Side-chain chemistry at a modelled antibody interface with a DUF4177 protein

A surface crowded with carboxylates poses a chemical problem: acidic groups are costly to remove from water, so a binder covering them must supply charges or hydrogen bonds in return, while also accommodating the nonpolar side chains between them. The site examined here, on a DUF4177 domain-containing protein from Bacillaceae, was such a surface, spread over helical and strand segments. The binder was an antibody Fv. All structures were predicted, and every effect on binding was a computational judgement of the modelled interface, with nothing measured.

Target sequence: METKLYYDYCVHKIKGSLDDKGPLAELEKNLKLQGEDGYRLINAIPQVYEGSTESTILIFELEYEDKA

Starting Fv: VH: QVQLVESGGGLVKPGGSLRLSCVSSGFELELVRMSWVRQAPGGGLEWVANIYRNPASDYYVDSVKGRFTSSRDNTKNSLFLQLNSLRAEDTGIYYCTRVSLVVSNWGQGTLVTVSS VL: DVVLTQSPLSLPVILGQPASISCRSSQSLVNRRGNTLFNWFQQRPGQSPRRLIYKVSNRFSGVPERFSGSGSGTDFTLEISRVEAEDVGIYYCMQQTRRPPTFGQGTKVEIK

The two are predicted to dock like this:
Amino acid sequence: METKLYYDYCVHKIKGSLDDKGPLAELEKNLKLQGEDGYRLINAIPQVYEGSTESTILIFELEYEDKA
Amino acid sequence: QVQLVESGGGLVKPGGSLRLSCVSSGFELELVRMSWVRQAPGGGLEWVANIYRNPASDYYVDSVKGRFTSSRDNTKNSLFLQLNSLRAEDTGIYYCTRVSLVVSNWGQGTLVTVSS
Amino acid sequence: DVVLTQSPLSLPVILGQPASISCRSSQSLVNRRGNTLFNWFQQRPGQSPRRLIYKVSNRFSGVPERFSGSGSGTDFTLEISRVEAEDVGIYYCMQQTRRPPTFGQGTKVEIK
Repeated sequence: METKLYYDYCVHKIKGSLDDKGPLAELEKNLKLQGEDGYRLINAIPQVYEGSTESTILIFELEYEDKA
Repeated sequence: QVQLVESGGGLVKPGGSLRLSCVSSGFELELVRMSWVRQAPGGGLEWVANIYRNPASDYYVDSVKGRFTSSRDNTKNSLFLQLNSLRAEDTGIYYCTRVSLVVSNWGQGTLVTVSS
Repeated sequence: DVVLTQSPLSLPVILGQPASISCRSSQSLVNRRGNTLFNWFQQRPGQSPRRLIYKVSNRFSGVPERFSGSGSGTDFTLEISRVEAEDVGIYYCMQQTRRPPTFGQGTKVEIK
């Protein structure tokens, strides 16, 4: 039986600065939920406007096996 | 605590349609992978759909592909499953679930009966 | 798709005695990372399924120690060391190693 590796991606946005407790708590919640679903964080991209972080983009990857 | 409540089941003739709903309390449905699992009258369980945040990643078992589609209403923390072109073999209890490596949350199910 | 075959399909048991359920997979359930994503579920009469065992042998939260899982590759076993009245129901094996996830046919456990 032949199987192949596939990857699924999802993207989440955390609004606000991670210096603040609210956005940091949302980040921690997202990491927990995605990890429970088998996703690994592969990139976090801050969105900065006029010297202030407005949001952070999280890119998650799930590896899975399926038939060809 | 986490609760999932399905609704929208009923009796329908072959070829008919139903819309199932799933409402979550305890977590935001839009942040997680969700699934629909159905149970035939004889007890058999079948994984019907995996529903992701990105619809392009949604998976449906071959027997329902093209007939069943999912949607979300984030304002109501709700997931929907549209059942079209229903067949007798679609009869069963439909569960809205989150089943991952370490999580197993199931609703109580909603009964769909497809009968002439 | 992966086919899971349970044996027996009907299992009359005696309170306080051990019971065992087998599940055989049509293909190996070990993924490329070396993990075997194989589960056992229990469904009591009138209730939704609940997970008993994950990754072959790990008890899910709140599951009594009398439940244990074992096996590898294609052959798996659920054991109940001392059956209690609350253990009546249908037991399903389930795999998540290969998409789509699939279930065994179920084993109905009844008190004799």

Numbering runs sequentially along each chain and follows no antibody scheme. Binder residues are marked HC (heavy chain) or LC (light chain), and unmarked residues belong to the target. In the starting model, the heavy chain met the helical stretch from Lys29 to Asp37 and the strand residues Asp8 and His12. The light chain met the N-terminus and the segment from Glu63 to Lys67. Each trial was made from, and compared with, the best design so far, termed the incumbent.

Trial 1 combined HC V102K with LC R32T and R33K and was predicted to leave the stability of the complex about unchanged. In CDR-L1, LC Thr32 gave up the arginine's contacts with Thr3 and Leu5 but kept the backbone hydrogen bond to Glu65 and added another to that residue. LC Lys33 preserved the salt bridge to Glu63, while HC Lys102 in CDR-H3 found no steady partner. The starting design remained the incumbent.

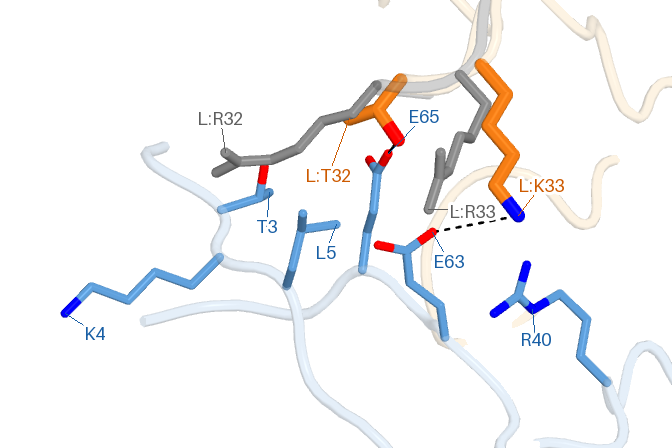
LC R32T and R33K near Thr3, Leu5, Glu63 and Glu65, with old side chains in gray, new ones in orange and target residues in blue. Here and below, any dashes link polar atoms that lie close in one sampled model; the text goes by what most predictions agree on, which may be fewer bonds.

Trial 2, HC R98Y with S100E, was predicted to destabilize the complex severely. HC Arg98 in CDR-H3 had formed salt bridges with Glu36 and Asp37 and a hydrogen bond to the Leu33 backbone, and HC Ser100 had bonded to the Glu36 backbone. The variant could not be placed reliably, but removing a cation and adding an anion beside these acids plausibly caused repulsion.

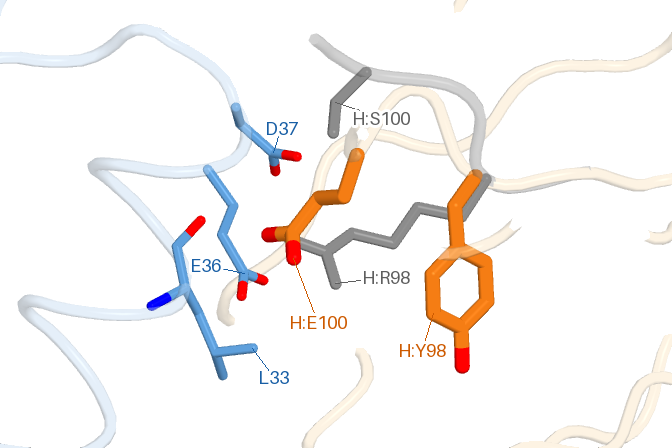
HC R98Y and S100E, laid onto the earlier pose, near Leu33, Glu36 and Asp37.

In trial 3, HC S100R and LC R33G brought a large predicted destabilization. No dependable binding geometry emerged. Arginine may have been too long to replace the serine against the Glu36 backbone, despite its complementary charge, and glycine could not maintain the light-chain salt bridge to Glu63.

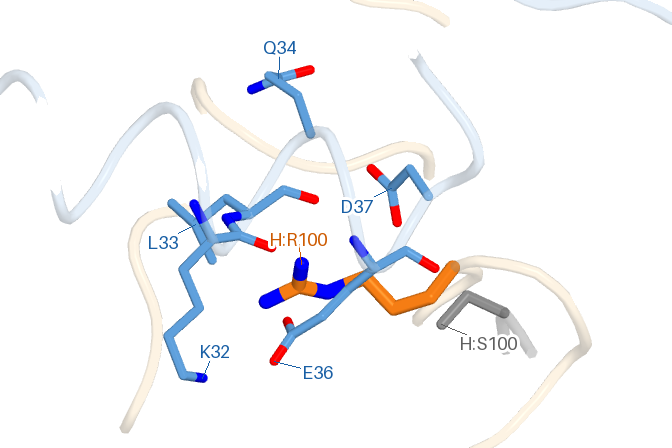
HC S100R, laid onto the earlier pose, near Leu33, Glu36 and Asp37.

HC V103Y and LC R33Y, in trial 4, were predicted to destabilize the complex greatly. The original residues had packed against Glu36 and paired with Glu63, respectively. With the variant's placement uncertain, crowding in CDR-H3 and loss of charge in CDR-L1 were both possible causes.

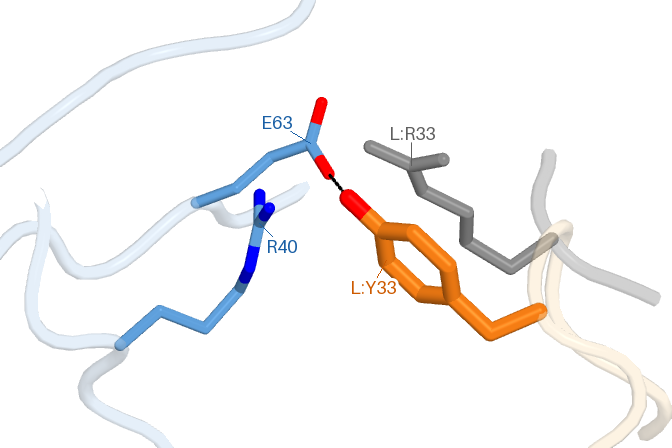
LC R33Y near Arg40 and Glu63.

Trial 5 introduced HC R33G and R53G, which were predicted to be strongly destabilizing. HC Arg33 in CDR-H1 had lain against Asp37, Tyr39 and Leu62, and HC Arg53 in CDR-H2 had packed on and hydrogen-bonded to His12. The model settled on no reliable arrangement. Glycine would remove those side-chain contacts and could also loosen both loops.

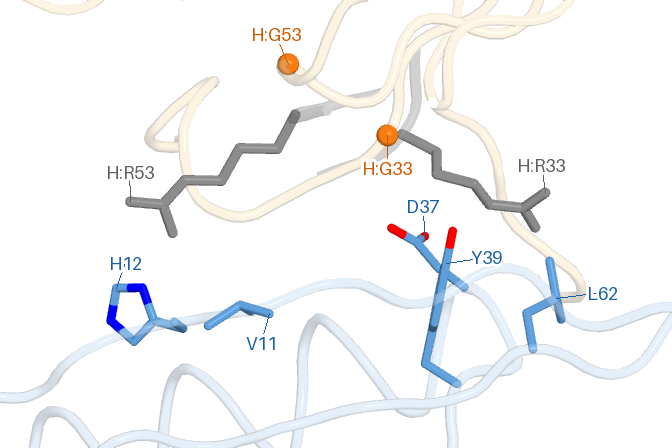
HC R33G and R53G near His12, Asp37, Tyr39 and Leu62.

Trial 6 paired HC R53Q with S57R and was predicted to stabilize the complex. HC Gln53 exchanged the His12 contacts for packing on Cys10 and Tyr39 and hydrogen bonds to Gln34 and Asp37. Its amide, able to both donate and accept, appeared well suited to this mixed patch. HC Arg57 replaced the serine's hydrogen bond to Asp8 with a salt bridge and packing. Elsewhere, HC Arg33 stopped packing on Tyr39, and LC Arg99 on Tyr64 and Asp66. Neither mutation could be credited alone, and both were carried forward in the new incumbent.

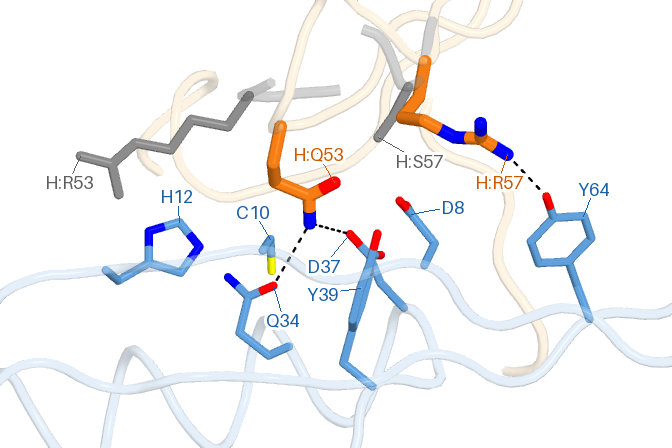
HC R53Q and S57R near Asp8, Cys10, His12, Gln34, Asp37 and Tyr39.

For trial 7, HC Q53D with S100F, the prediction was a far less stable complex. HC Asp53 only grazed Cys10 and His12 and lacked the glutamine's hydrogen bonds, as might be expected of a shorter, anionic group near Asp37. HC Phe100 packed on Asp37 but lost the bond to the Glu36 backbone. The salt bridge from LC Arg99 to Asp66 also disappeared.

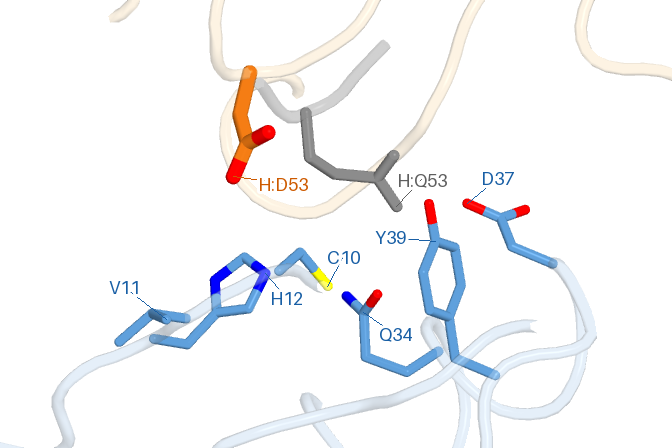
HC Q53D near Cys10, His12, Gln34 and Asp37.

Trial 8, HC E28D with L101W, was predicted to destabilize the complex. HC Asp28 in CDR-H1 retained the salt bridge to Lys29 and no longer lay close to Glu26. HC Trp101 gained a main-chain hydrogen bond with Glu36 and packed on Gly38, where leucine had made little contact. These local changes did not explain the outcome, although the more distant pairing of LC Arg99 with Asp66 was lost.

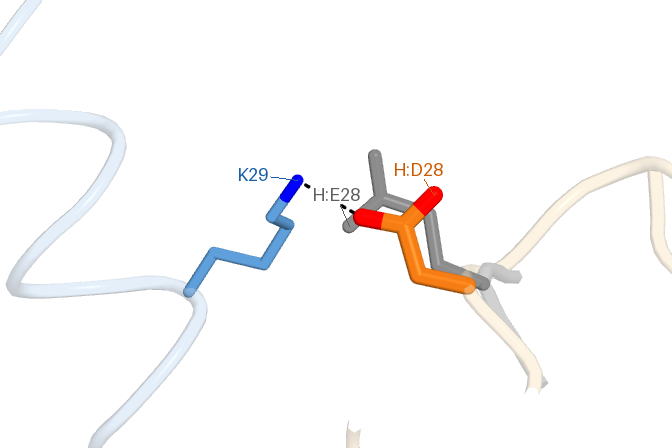
HC E28D near Lys29.

Trial 9 combined HC Q53Y with LC N31K and R99Y, and the predicted destabilization was large. The variant's position on the target was unresolved. Tyrosine may have fitted poorly where the glutamine bonded to Gln34 and Asp37, and in CDR-L3 it removed the charge facing Asp66. LC Asn31 had only brushed Glu65.

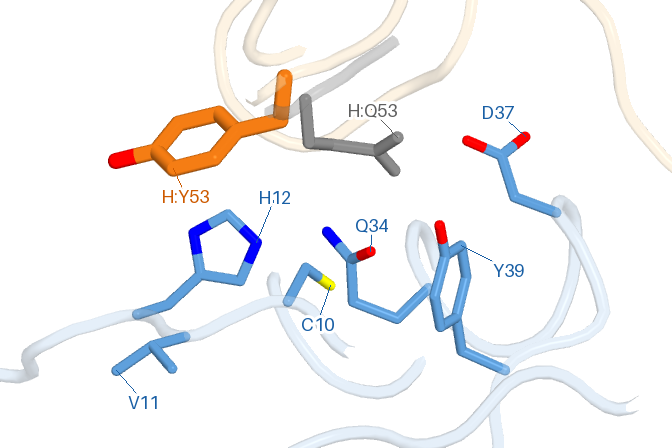
HC Q53Y, laid onto the earlier pose, near Cys10, Gln34, Asp37 and Tyr39.

HC V32T with LC R32L and R33L, in trial 10, was predicted to destabilize the complex sharply. HC Thr32 still packed on Leu33, though with a more polar side chain. LC Leu32 kept its contacts with Leu5 and Glu65 but not the hydrogen bond to the Thr3 backbone, and LC Leu33 lost Glu63. Stripping both charges from a loop facing glutamates was a likely contributor.

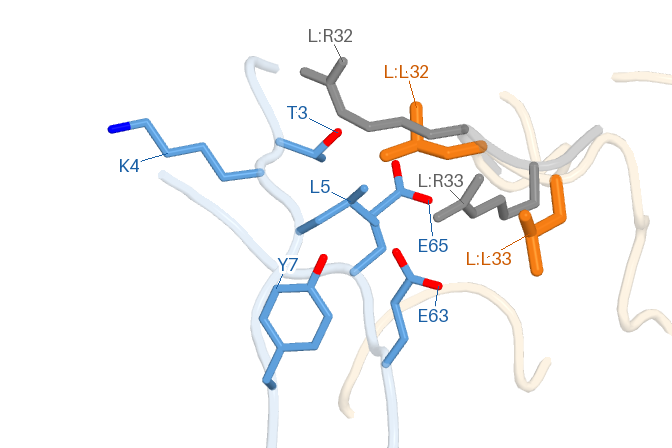
LC R32L and R33L near Thr3, Leu5, Glu63 and Glu65.

In trial 11, HC E28D and S100N with LC R99I had little predicted effect on stability, and the incumbent stood. HC Asp28 again paired with Lys29. HC Asn100 kept the hydrogen bond to the Glu36 backbone and added one to Asp37, suggesting that a compact polar residue suited this position. LC Ile99 packed on Asp66 in place of the salt bridge. The tolerance of HC E28D here pointed tentatively to HC L101W as the liability in trial 8.

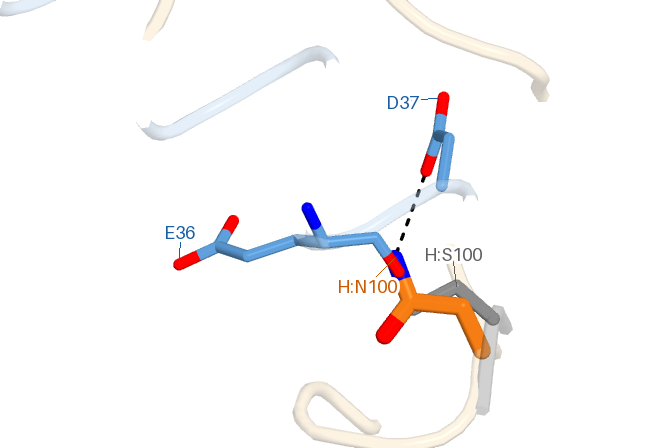
HC S100N near Glu36 and Asp37.

Trial 12 made LC R33G and R98A, which together were predicted to destabilize the complex. The arginines had formed salt bridges with Glu63 and Glu65, respectively, and neither small replacement kept a firm contact. With the heavy chain unaltered, this supported a role for light-chain cations along the acidic strand.

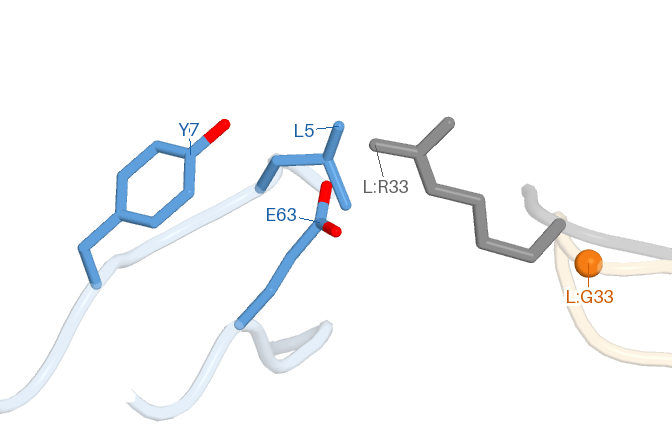
LC R33G near Leu5, Tyr7 and Glu63.

Trial 13, HC V103I with LC R99K, was predicted neither to stabilize nor to destabilize the complex appreciably. Isoleucine packed on Glu36 as valine had, and lysine maintained the salt bridge to Asp66. Both mutations conserved the existing chemistry, and neither was retained.

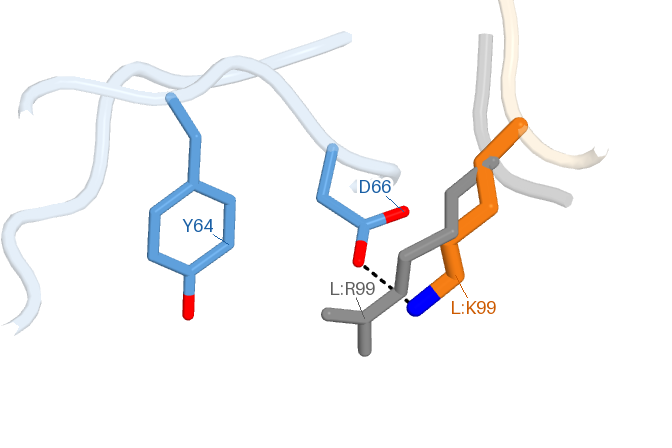
LC R99K near Tyr64 and Asp66.

With HC L31F and R33Y in trial 14, the complex was predicted to be much less stable. HC Phe31 spread across His12, Glu26, Lys29, Asn30 and Leu33 but lost the leucine's backbone hydrogen bond to Gln34. HC Tyr33 packed on Asp37 and Tyr39 without the arginine's bond to the Asp37 backbone. The links from HC Gln53 to Asp37 and from LC Arg99 to Asp66 also broke. Broader aromatic packing apparently did not repay these polar losses.

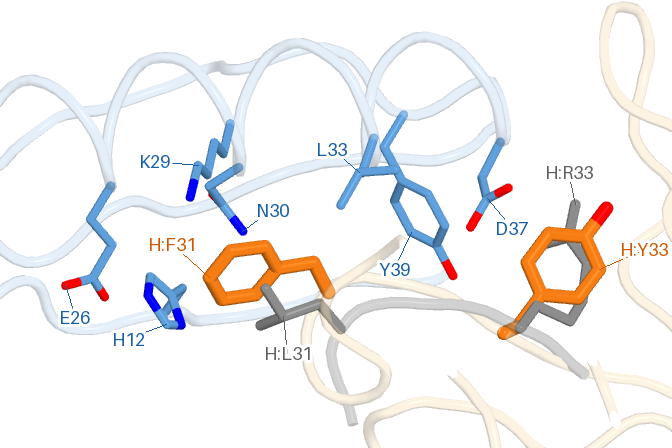
HC L31F and R33Y near His12, Lys29, Leu33, Asp37 and Tyr39.

Trial 15 combined HC V32I, R33I and Q53R and was predicted to destabilize the complex. HC Ile32 still packed on Leu33, but HC Ile33 could not reproduce the side-chain hydrogen bond to the Asp37 backbone. The restored HC Arg53 reached Cys10 and Gln34 while losing Tyr39 and Asp37. Weaker hydrogen bonding around Asp37 was a plausible cause.

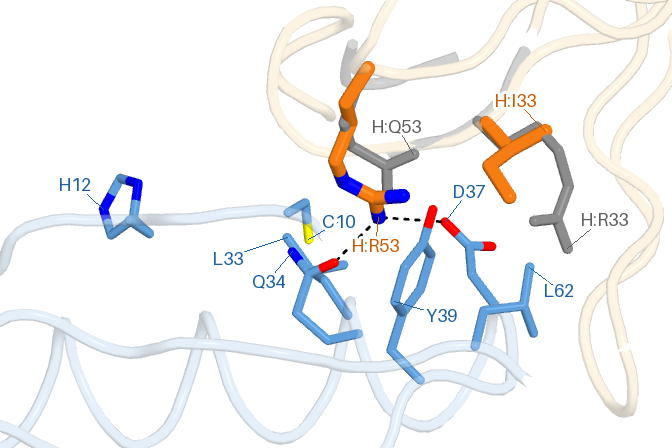
HC R33I and Q53R near Cys10, Gln34, Asp37 and Tyr39.

A large destabilization was predicted in trial 16 for HC S100H with LC Q27R and R33P. No trustworthy placement was obtained. The histidine ring may have crowded the serine's site at Glu36, while proline removed the partner of Glu63 and may have distorted CDR-L1. LC Gln27 had scarcely contacted Met1.

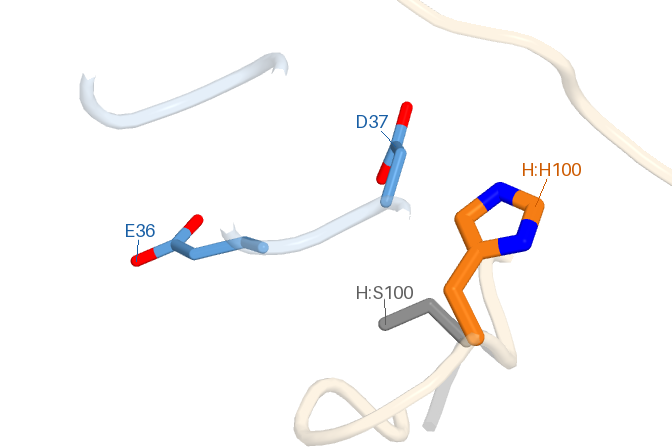
HC S100H near Glu36 and Asp37.

Trial 17, HC E28Q and V102Y with LC R33K, was predicted to destabilize the complex markedly. Neutral HC Gln28 lost the salt bridge to Lys29, and HC Tyr102 made only marginal contact with Glu36, on which the valine had packed. LC Lys33 still paired with Glu63, as in trial 1, so the heavy-chain mutations were the likelier cause.

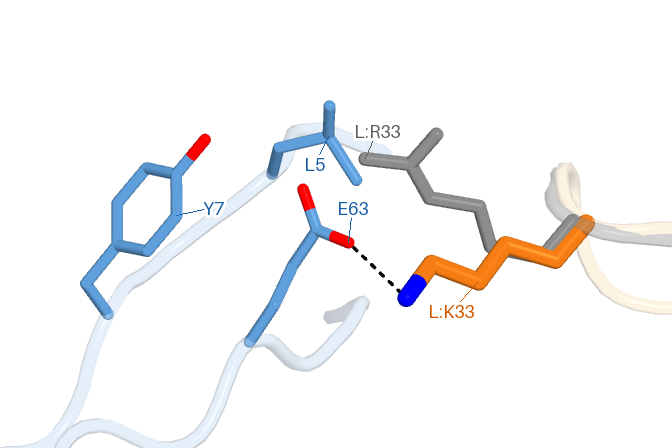
LC R33K near Leu5, Tyr7 and Glu63.

Trial 18 introduced HC A56S with LC T97I and P100M and was predicted to stabilize the complex. None of these positions had steady target contacts before, and afterwards only LC Ile97 brushed Glu65. Elsewhere, HC Arg33 gained packing on Tyr39, HC Tyr52 on Asp8 and HC Gln53 on His12, while HC Gln53 lost its bond to Asp37 and LC Arg98 its salt bridge to Glu65. Direct contacts did not explain the gain, which may have reflected adjustment of CDR-H2 and CDR-L3. This variant became the incumbent.

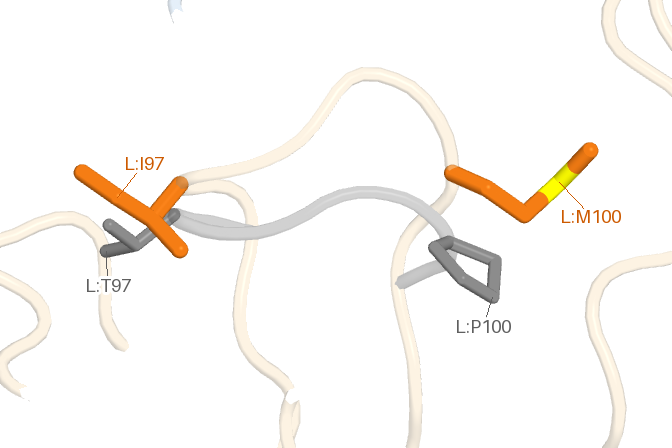
LC T97I and P100M, with no target residue close enough to be drawn.

The best design overall thus carried HC R53Q, A56S and S57R with LC T97I and P100M. It was predicted to form a far more stable complex than the starting Fv, although the modelled interface was only moderately confident.

Final Fv: VH: QVQLVESGGGLVKPGGSLRLSCVSSGFELELVRMSWVRQAPGGGLEWVANIYQNPSRDYYVDSVKGRFTSSRDNTKNSLFLQLNSLRAEDTGIYYCTRVSLVVSNWGQGTLVTVSS VL: DVVLTQSPLSLPVILGQPASISCRSSQSLVNRRGNTLFNWFQQRPGQSPRRLIYKVSNRFSGVPERFSGSGSGTDFTLEISRVEAEDVGIYYCMQQIRRMPTFGQGTKVEIK

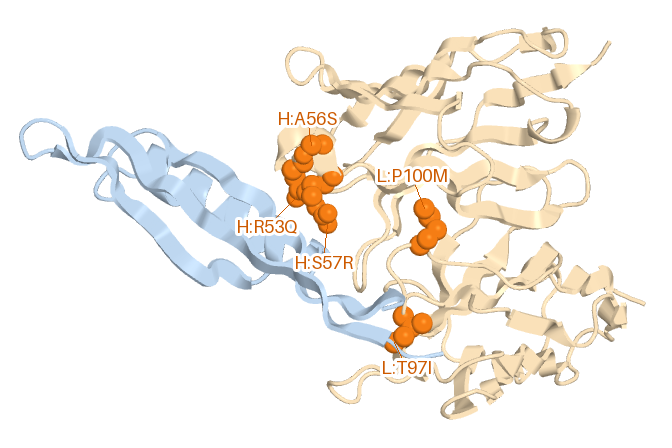
The final complex, with the target in pale blue, the binder in pale orange and side chains differing from the start as orange spheres.

Because mutations always came in groups, preferences at single positions remained inferences. The predictions favored cations facing the target's acids: arginine at HC 98 for Glu36 and Asp37, at HC 33 for the Asp37 backbone and at HC 57 for Asp8, and arginine or lysine at LC 33 for Glu63. They also favored glutamine at HC 53, an acid at HC 28 opposite Lys29, and serine or asparagine at HC 100. Modest aliphatic residues suited HC 31 and 32 against Leu33 and HC 103 against Glu36. LC 32 and 99 appeared more permissive, accepting threonine and lysine or isoleucine, respectively. The predictions disfavored added aromatic bulk in the heavy-chain contact loops, new acids near Glu36 and Asp37, and removal of the positive charge opposite Glu63.